# Reading a nanobody interface, substitution by substitution

Our target is a protein from Desulfovibrionaceae, or possibly one domain of it, designated NA: MEISGQLEIGYQDDQGCFHKTFTMRLATLEDIEKAIEAAGIGASTARIRRYEWARTLTQLGSFKDEAITPEMLATLASTEFGILEDAQETLRGKLKAVSNASKNTEC

Our starting binder is this nanobody: EVQLVESGGGLVQPGGSLTLSCAASGFTDDILHMAWYRQAPGKKRELVAYIKLSGSAKYMKSVKGRFTISRDNAKNSVYLQMNSLRAEDTAVYYCAASNLDTRKWYWGQGTLVTVSS

Predicted complex (target, then binder):
Amino acid sequence: MEISGQLEIGYQDDQGCFHKTFTMRLATLEDIEKAIEAAGIGASTARIRRYEWARTLTQLGSFKDEAITPEMLATLASTEFGILEDAQETLRGKLKAVSNASKNTEC
Amino acid sequence: EVQLVESGGGLVQPGGSLTLSCAASGFTDDILHMAWYRQAPGKKRELVAYIKLSGSAKYMKSVKGRFTISRDNAKNSVYLQMNSLRAEDTAVYYCAASNLDTRKWYWGQGTLVTVSS
Repeated sequence: MEISGQLEIGYQDDQGCFHKTFTMRLATLEDIEKAIEAAGIGASTARIRRYEWARTLTQLGSFKDEAITPEMLATLASTEFGILEDAQETLRGKLKAVSNASKNTEC
Repeated sequence: EVQLVESGGGLVQPGGSLTLSCAASGFTDDILHMAWYRQAPGKKRELVAYIKLSGSAKYMKSVKGRFTISRDNAKNSVYLQMNSLRAEDTAVYYCAASNLDTRKWYWGQGTLVTVSS
């Protein structure tokens, strides 16, 4: 399950175009562990979150998956972090609700 | 309040061994990474080793094969077994830990290890 949202200012590419739309999936424990490691042991929380979102953003404008890098996200206006945080929390809530809806097959 | 308390530092001869311990308290969720850093006089802190919740560990090259990091999740503790100690291992050793909820690193106060004849 993914969530879509829109940045306030967006990412400006080298052609001068602004990319505001994004799609995000829920981070796994591995995504968080890998982000902490890639950001550098002892890195700031902001740096760790940027590396996490580089893994979980599946679309940013016309960029997809691995084309979305921590370096791109480092250029975003500081207010965009709140938008990404809110999207992540909303997605967690939606997926929790889907998981709690009884659906049958027990393993 | 989160606290990390190191112990086990001291004076040891070259070729000797020492075990450092670090106890973490005040965390409300799982500690993801625990790590040891060291800082020698006039130098920047450098990562010595880190260990994941799973027990998987990584080491800097100069200590690999001599140092072993381990953790006890029931006690929220991390250990550093240091063998074949050398003069260049002389430093203040710091414990560090990070957790899921805050994505933040917490640091201890440090314990001094001196390797000297």

Every structure here is a model, and every binding outcome is a prediction drawn from those models, not a measurement. Residues are numbered sequentially along each chain, without an antibody numbering scheme.

Let's look at the site. The target presents a helical face bearing L29, I32, E33, I36 and E37, a loop from I41 to A43, and more helical surface at T45, I48, R49, E52, Q88 and R92.

The binder's framework residues Y37 and L47 gather around target I41, together with Y50 of CDR2. Binder H33, in CDR1, and K52, in CDR2, both engage target E37, while CDR3 contributes L100, R103 and W105. This starting design is our first incumbent, the best so far, against which a new design is judged.

## Design 1: L100→W/W105→D

With L100→W/W105→D, this binder is predicted to grip the target worse. In the incumbent, L100 rests on target L29 and I32, and W105 covers target I36 and the loop. The variant cannot be placed reliably, so we can only infer the cause: tryptophan may crowd the first patch, or aspartate may bring an unwelcome charge to the second.

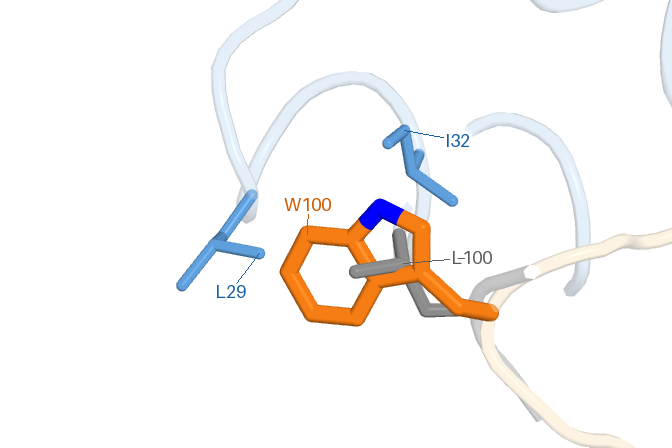
L100→W overlaid on the incumbent's pose near target L29 and I32, with the old side chain gray, the new one orange and target residues blue. Throughout, dashed lines are the polar contacts of just the one model drawn; some don't hold up in repeat predictions, and the text doesn't count them.

## Design 2: R103→H/W105→L

Carrying R103→H/W105→L, the binder is expected to bind worse than the incumbent. Binder R103 lies along target I48 and R49 and forms a salt bridge with target E52. The new arrangement is uncertain, but histidine may not sustain that bridge, and leucine offers the loop less surface than tryptophan. Either could be responsible.

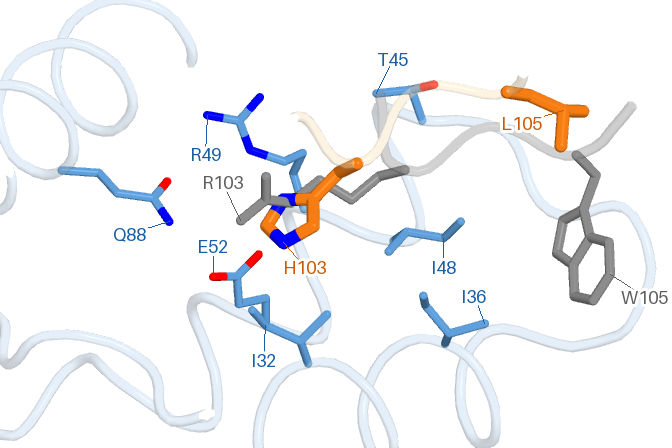
R103→H/W105→L, with target residues including I36, I48, R49 and E52.

## Design 3: Y50→N

For this binder, Y50→N hinders predicted binding. The incumbent's tyrosine leans against target I41. We have no dependable geometry for the variant, though a short, polar asparagine would plausibly leave that hydrophobic side chain less covered.

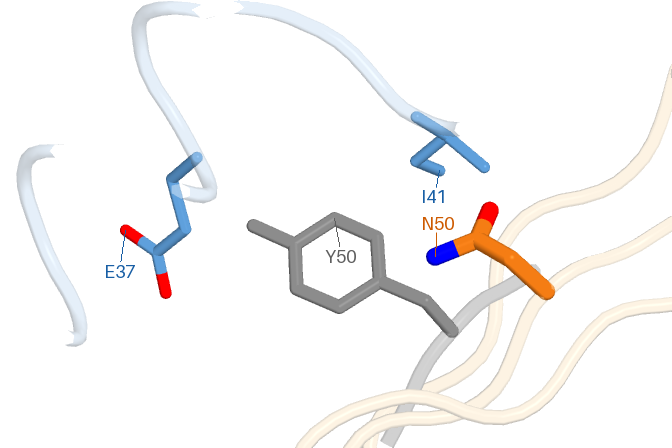
Y50→N beside target E37 and I41.

## Design 4: A35→Y/Y50→R

A35→Y/Y50→R on the binder sends computed binding down from the incumbent. Binder A35 only grazes target I41, which Y50 contacts fully, and the variant settles into no clear placement. Perhaps a tyrosine lacks room at position 35, or perhaps charged arginine is a poor stand-in for the ring at 50.

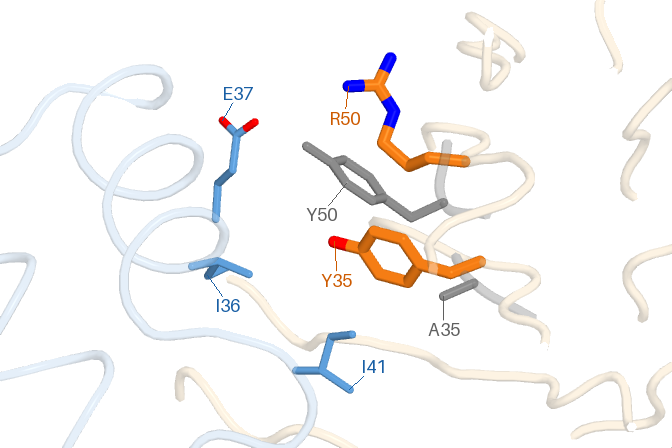
A35→Y/Y50→R with target I36, E37 and I41.

## Design 5: L32→I/Y50→N

Consider L32→I/Y50→N, which worsens modelled binding. Binder L32 just brushes target I32 and I36 in the incumbent, and the variant's contacts are unresolved. Since Y50→N is unfavorable alone, it could account for this result, and we learn little about the isoleucine.

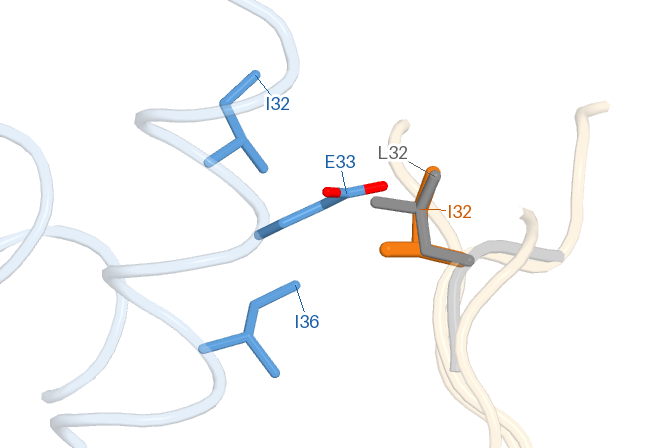
L32→I overlaid on the incumbent's pose, near target I32, E33 and I36.

## Design 6: R103→K

With R103→K, the predicted grip on the target is weaker. Besides pairing with target E52, binder R103 makes nonpolar contacts and a backbone hydrogen bond to target T45. Lysine keeps the charge, yet yields no trustworthy pose. That suggests arginine's reach, or its flat guanidinium group, matters beyond charge alone.

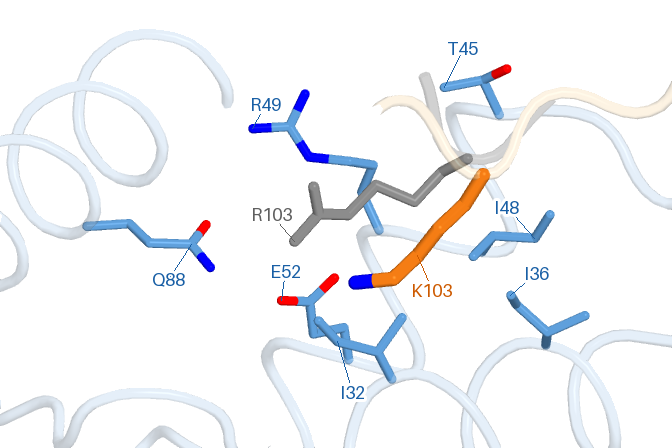
R103→K superimposed on the incumbent's pose, among target residues including T45, I48, R49 and E52.

## Design 7: K52→Y

Carrying K52→Y, the binder is computed to bind worse than the incumbent, which is still our starting design. Binder K52 forms a salt bridge with target E37 but also sits near the like-charged target K34. The tyrosine's position is uncertain; presumably losing the bridge costs more than relieving the repulsion returns.

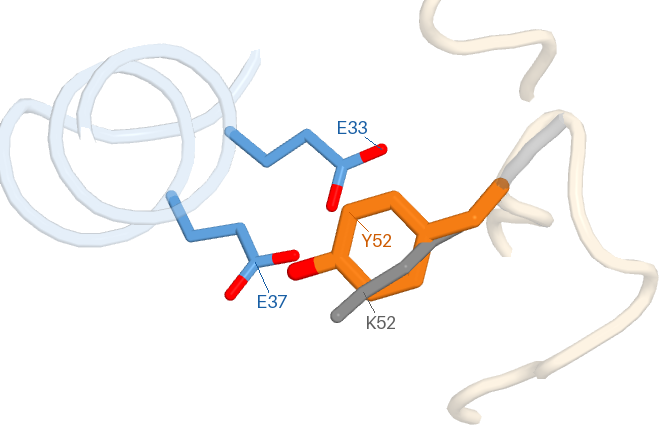
K52→Y overlaid on the incumbent's pose, beside target E33 and E37.

## Design 8: S98→L/T102→P

For this binder, S98→L/T102→P greatly helps predicted binding, and we carry both substitutions forward. Where serine scarcely reaches target I36, leucine nestles against it. Proline makes no consistent contact, whereas threonine grazes target T45.

Elsewhere, binder K52 switches its salt bridge from target E37 to E33, while binder H33 and W105 lose their packing against target E37 and I36, respectively. Hydrophobic burial by L98 is an attractive explanation, but proline could also reshape CDR3, and this pair cannot separate the two.

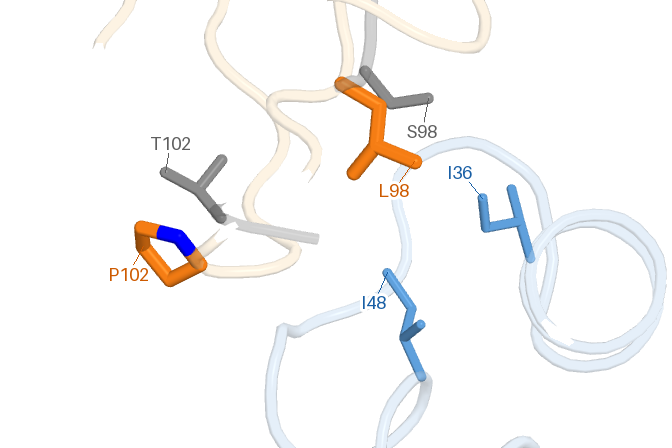
S98→L/T102→P with target I36 and I48.

## Design 9: Y50→V/K52→R

Put Y50→V/K52→R on the binder, and expected binding falls far below the incumbent's. There, binder Y50 lies against target E37 and I41, and K52 pairs with target E33. The variant has no convincing placement. Valine may be too short to replace the ring, or arginine may fit poorly despite keeping the charge.

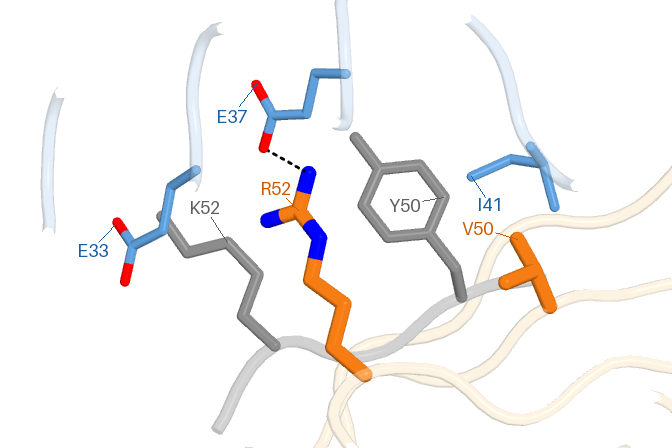
Y50→V/K52→R near target E33, E37 and I41.

## Design 10: H33→F

Consider H33→F, which improves predicted binding and gives us a new incumbent. Histidine contacts target E33 and I36 and hydrogen-bonds to E37. Phenylalanine gives up that bond but spreads across all three residues and target I41 as well.

Target E37 finds other partners, a hydrogen bond from binder Y50 and a salt bridge from K52, and binder R103 gains contact with target R49. The likely lesson is that a larger nonpolar ring suits this spot when its neighbors can satisfy the glutamate.

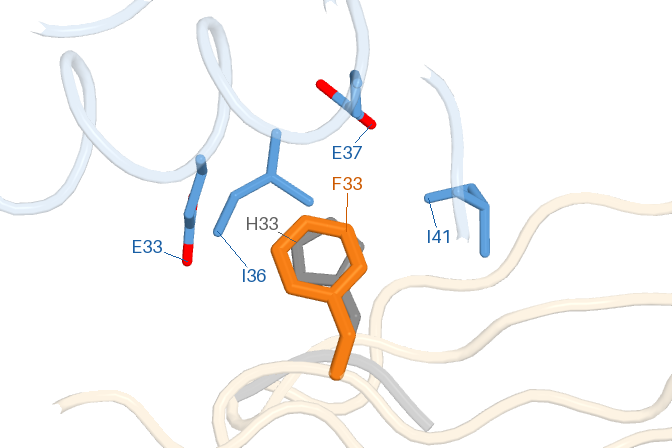
H33→F with target E33, I36, E37 and I41.

## Design 11: D101→R/P102→S

With D101→R/P102→S, this binder is modelled to grip the target better, and it becomes the incumbent. The direct contacts don't explain why. Binder D101 only skims target R49, its replacement sits near the like-charged target R92, and position 102 stays marginal. However, binder L32 gains contact with target E33, and L100 with target L29, so the pair may act by adjusting how the loops sit.

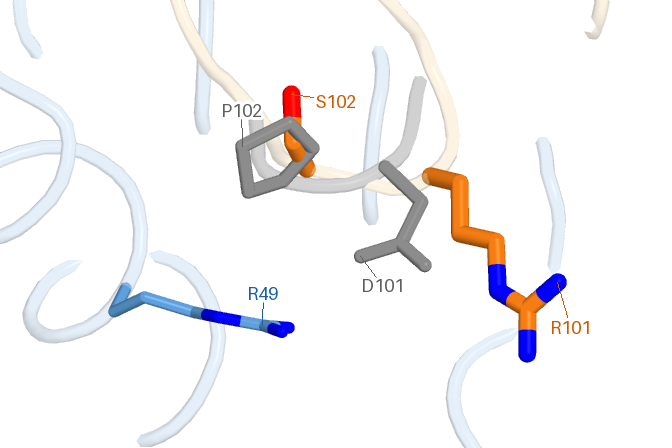
D101→R/P102→S near target R49.

## Design 12: L32→Y/Y50→F

Carrying L32→Y/Y50→F, the binder is predicted to bind less well than the incumbent. At position 32, tyrosine keeps leucine's contact with target E33 but not with L29, which binder L100 also releases. At 50, phenylalanine stays on target I41 but loses both the packing and the hydrogen bond with target E37. The missing hydroxyl, the uncovered L29, or both may be the cost.

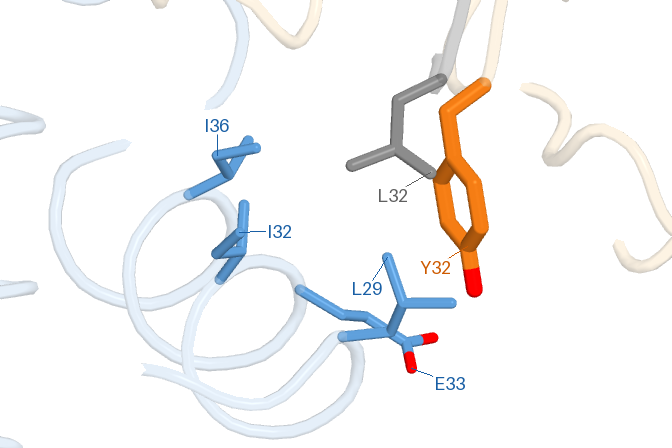
L32→Y with target L29, I32, E33 and I36.

## Design 13: Y50→L/R103→Q

For this binder, Y50→L/R103→Q severely hinders computed binding. We cannot read the new contacts with confidence, but leucine cannot make tyrosine's hydrogen bond to target E37, and neutral glutamine cannot make arginine's salt bridge to target E52. Both positions are sensitive to single substitutions, so both may contribute.

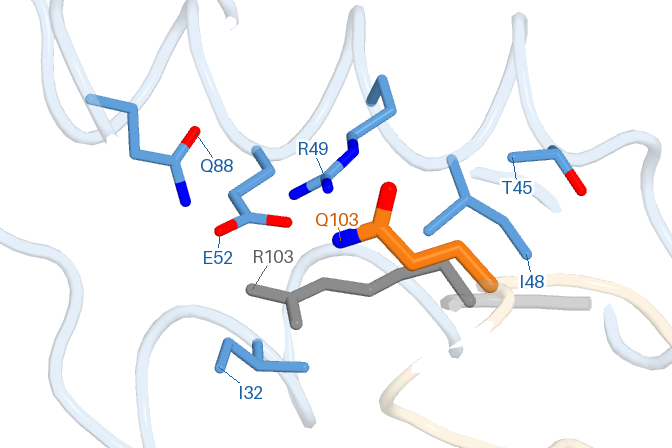
R103→Q superimposed on the incumbent's pose, among target residues including I32, I48, R49 and E52.

## Design 14: K52→F

K52→F on the binder takes predicted binding sharply down from the incumbent. Lysine bridges to both target E33 and E37; phenylalanine lies against them and I36, with no charge to offer. Binder F33 loses contact with both glutamates, and binder L32 shifts from target E33 to I36.

Binder S54 picks up a hydrogen bond to target E33, and binder K58 a salt bridge to E37, but apparently these don't compensate. As with tyrosine, an aromatic ring seems a poor exchange for lysine at this acidic patch.

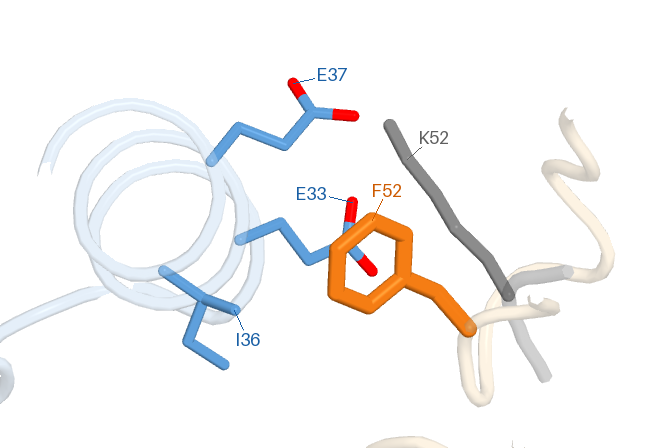
K52→F beside target E33, I36 and E37.

## Design 15: L98→V/S102→R

Consider L98→V/S102→R, which leaves expected binding about the same, so the incumbent stays. Valine still meets target I36, and arginine, like serine, hardly reaches target T45. Binder W105 gains contact with target I36, while binder L32 and K52 let go of target E33. These shifts may roughly cancel.

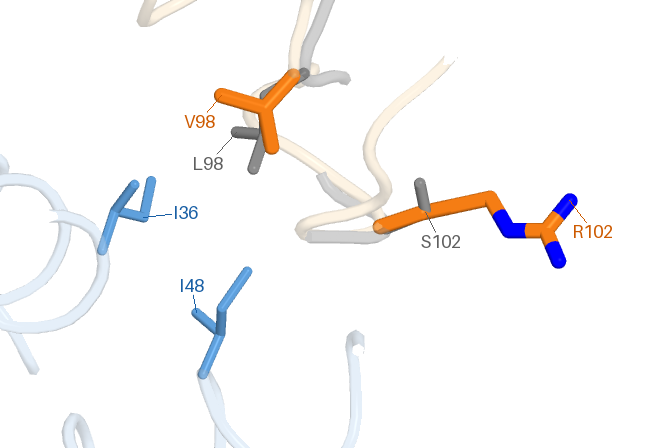
L98→V/S102→R with target I36 and I48.

## Design 16: F33→Y

With F33→Y, the modelled grip is about the same, and we keep the incumbent. Tyrosine preserves the ring's contacts and adds hydrogen bonds to target E37 and the backbone of target E33. But binder Y50 loses its bond to E37, and binder L32 and L100 lose contact with target E33 and L29, respectively. The new bonds appear to be a trade with no net gain.

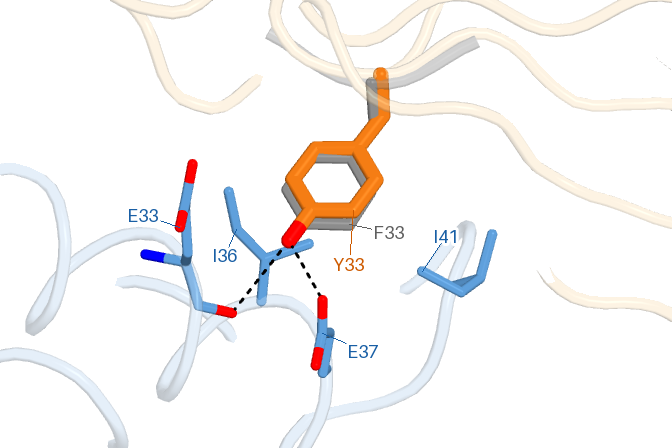
F33→Y with target E33, I36, E37 and I41.

## What this target wants

The best overall is design 11, predicted to bind far better than the start, from which it differs by H33→F/S98→L/D101→R/T102→S. Here is its sequence: EVQLVESGGGLVQPGGSLTLSCAASGFTDDILFMAWYRQAPGKKRELVAYIKLSGSAKYMKSVKGRFTISRDNAKNSVYLQMNSLRAEDTAVYYCAALNLRSRKWYWGQGTLVTVSS

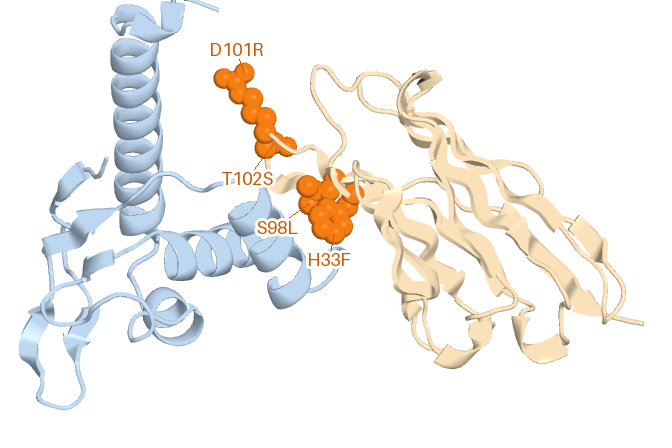
The whole final complex, with the target pale blue, the binder pale orange and side chains that differ from the start as orange spheres.

The predictions favor nonpolar cover for target I36 and I41. On the binder, that means phenylalanine or tyrosine at 33 and an aliphatic residue at 98, though leucine and valine there are only seen alongside other substitutions. Binder Y37, L47 and W105 surround the target's loop, with Y37 hydrogen-bonding to its backbone, while L32 and L100 cover target L29.

They also favor specific partners for the target's glutamates: tyrosine at binder 50, offering a ring to I41 and a hydroxyl to E37; lysine at 52, for E33 and E37; and arginine at 103, for E52. Binder position 102 is peripheral and appears tolerant, and the role of R101 remains unexplained.

Finally, the predictions argue against shrinking the ring at binder 50, putting an aromatic at 52, or replacing R103, even with lysine. Giving up W105 also looks risky, although that evidence comes only from paired substitutions.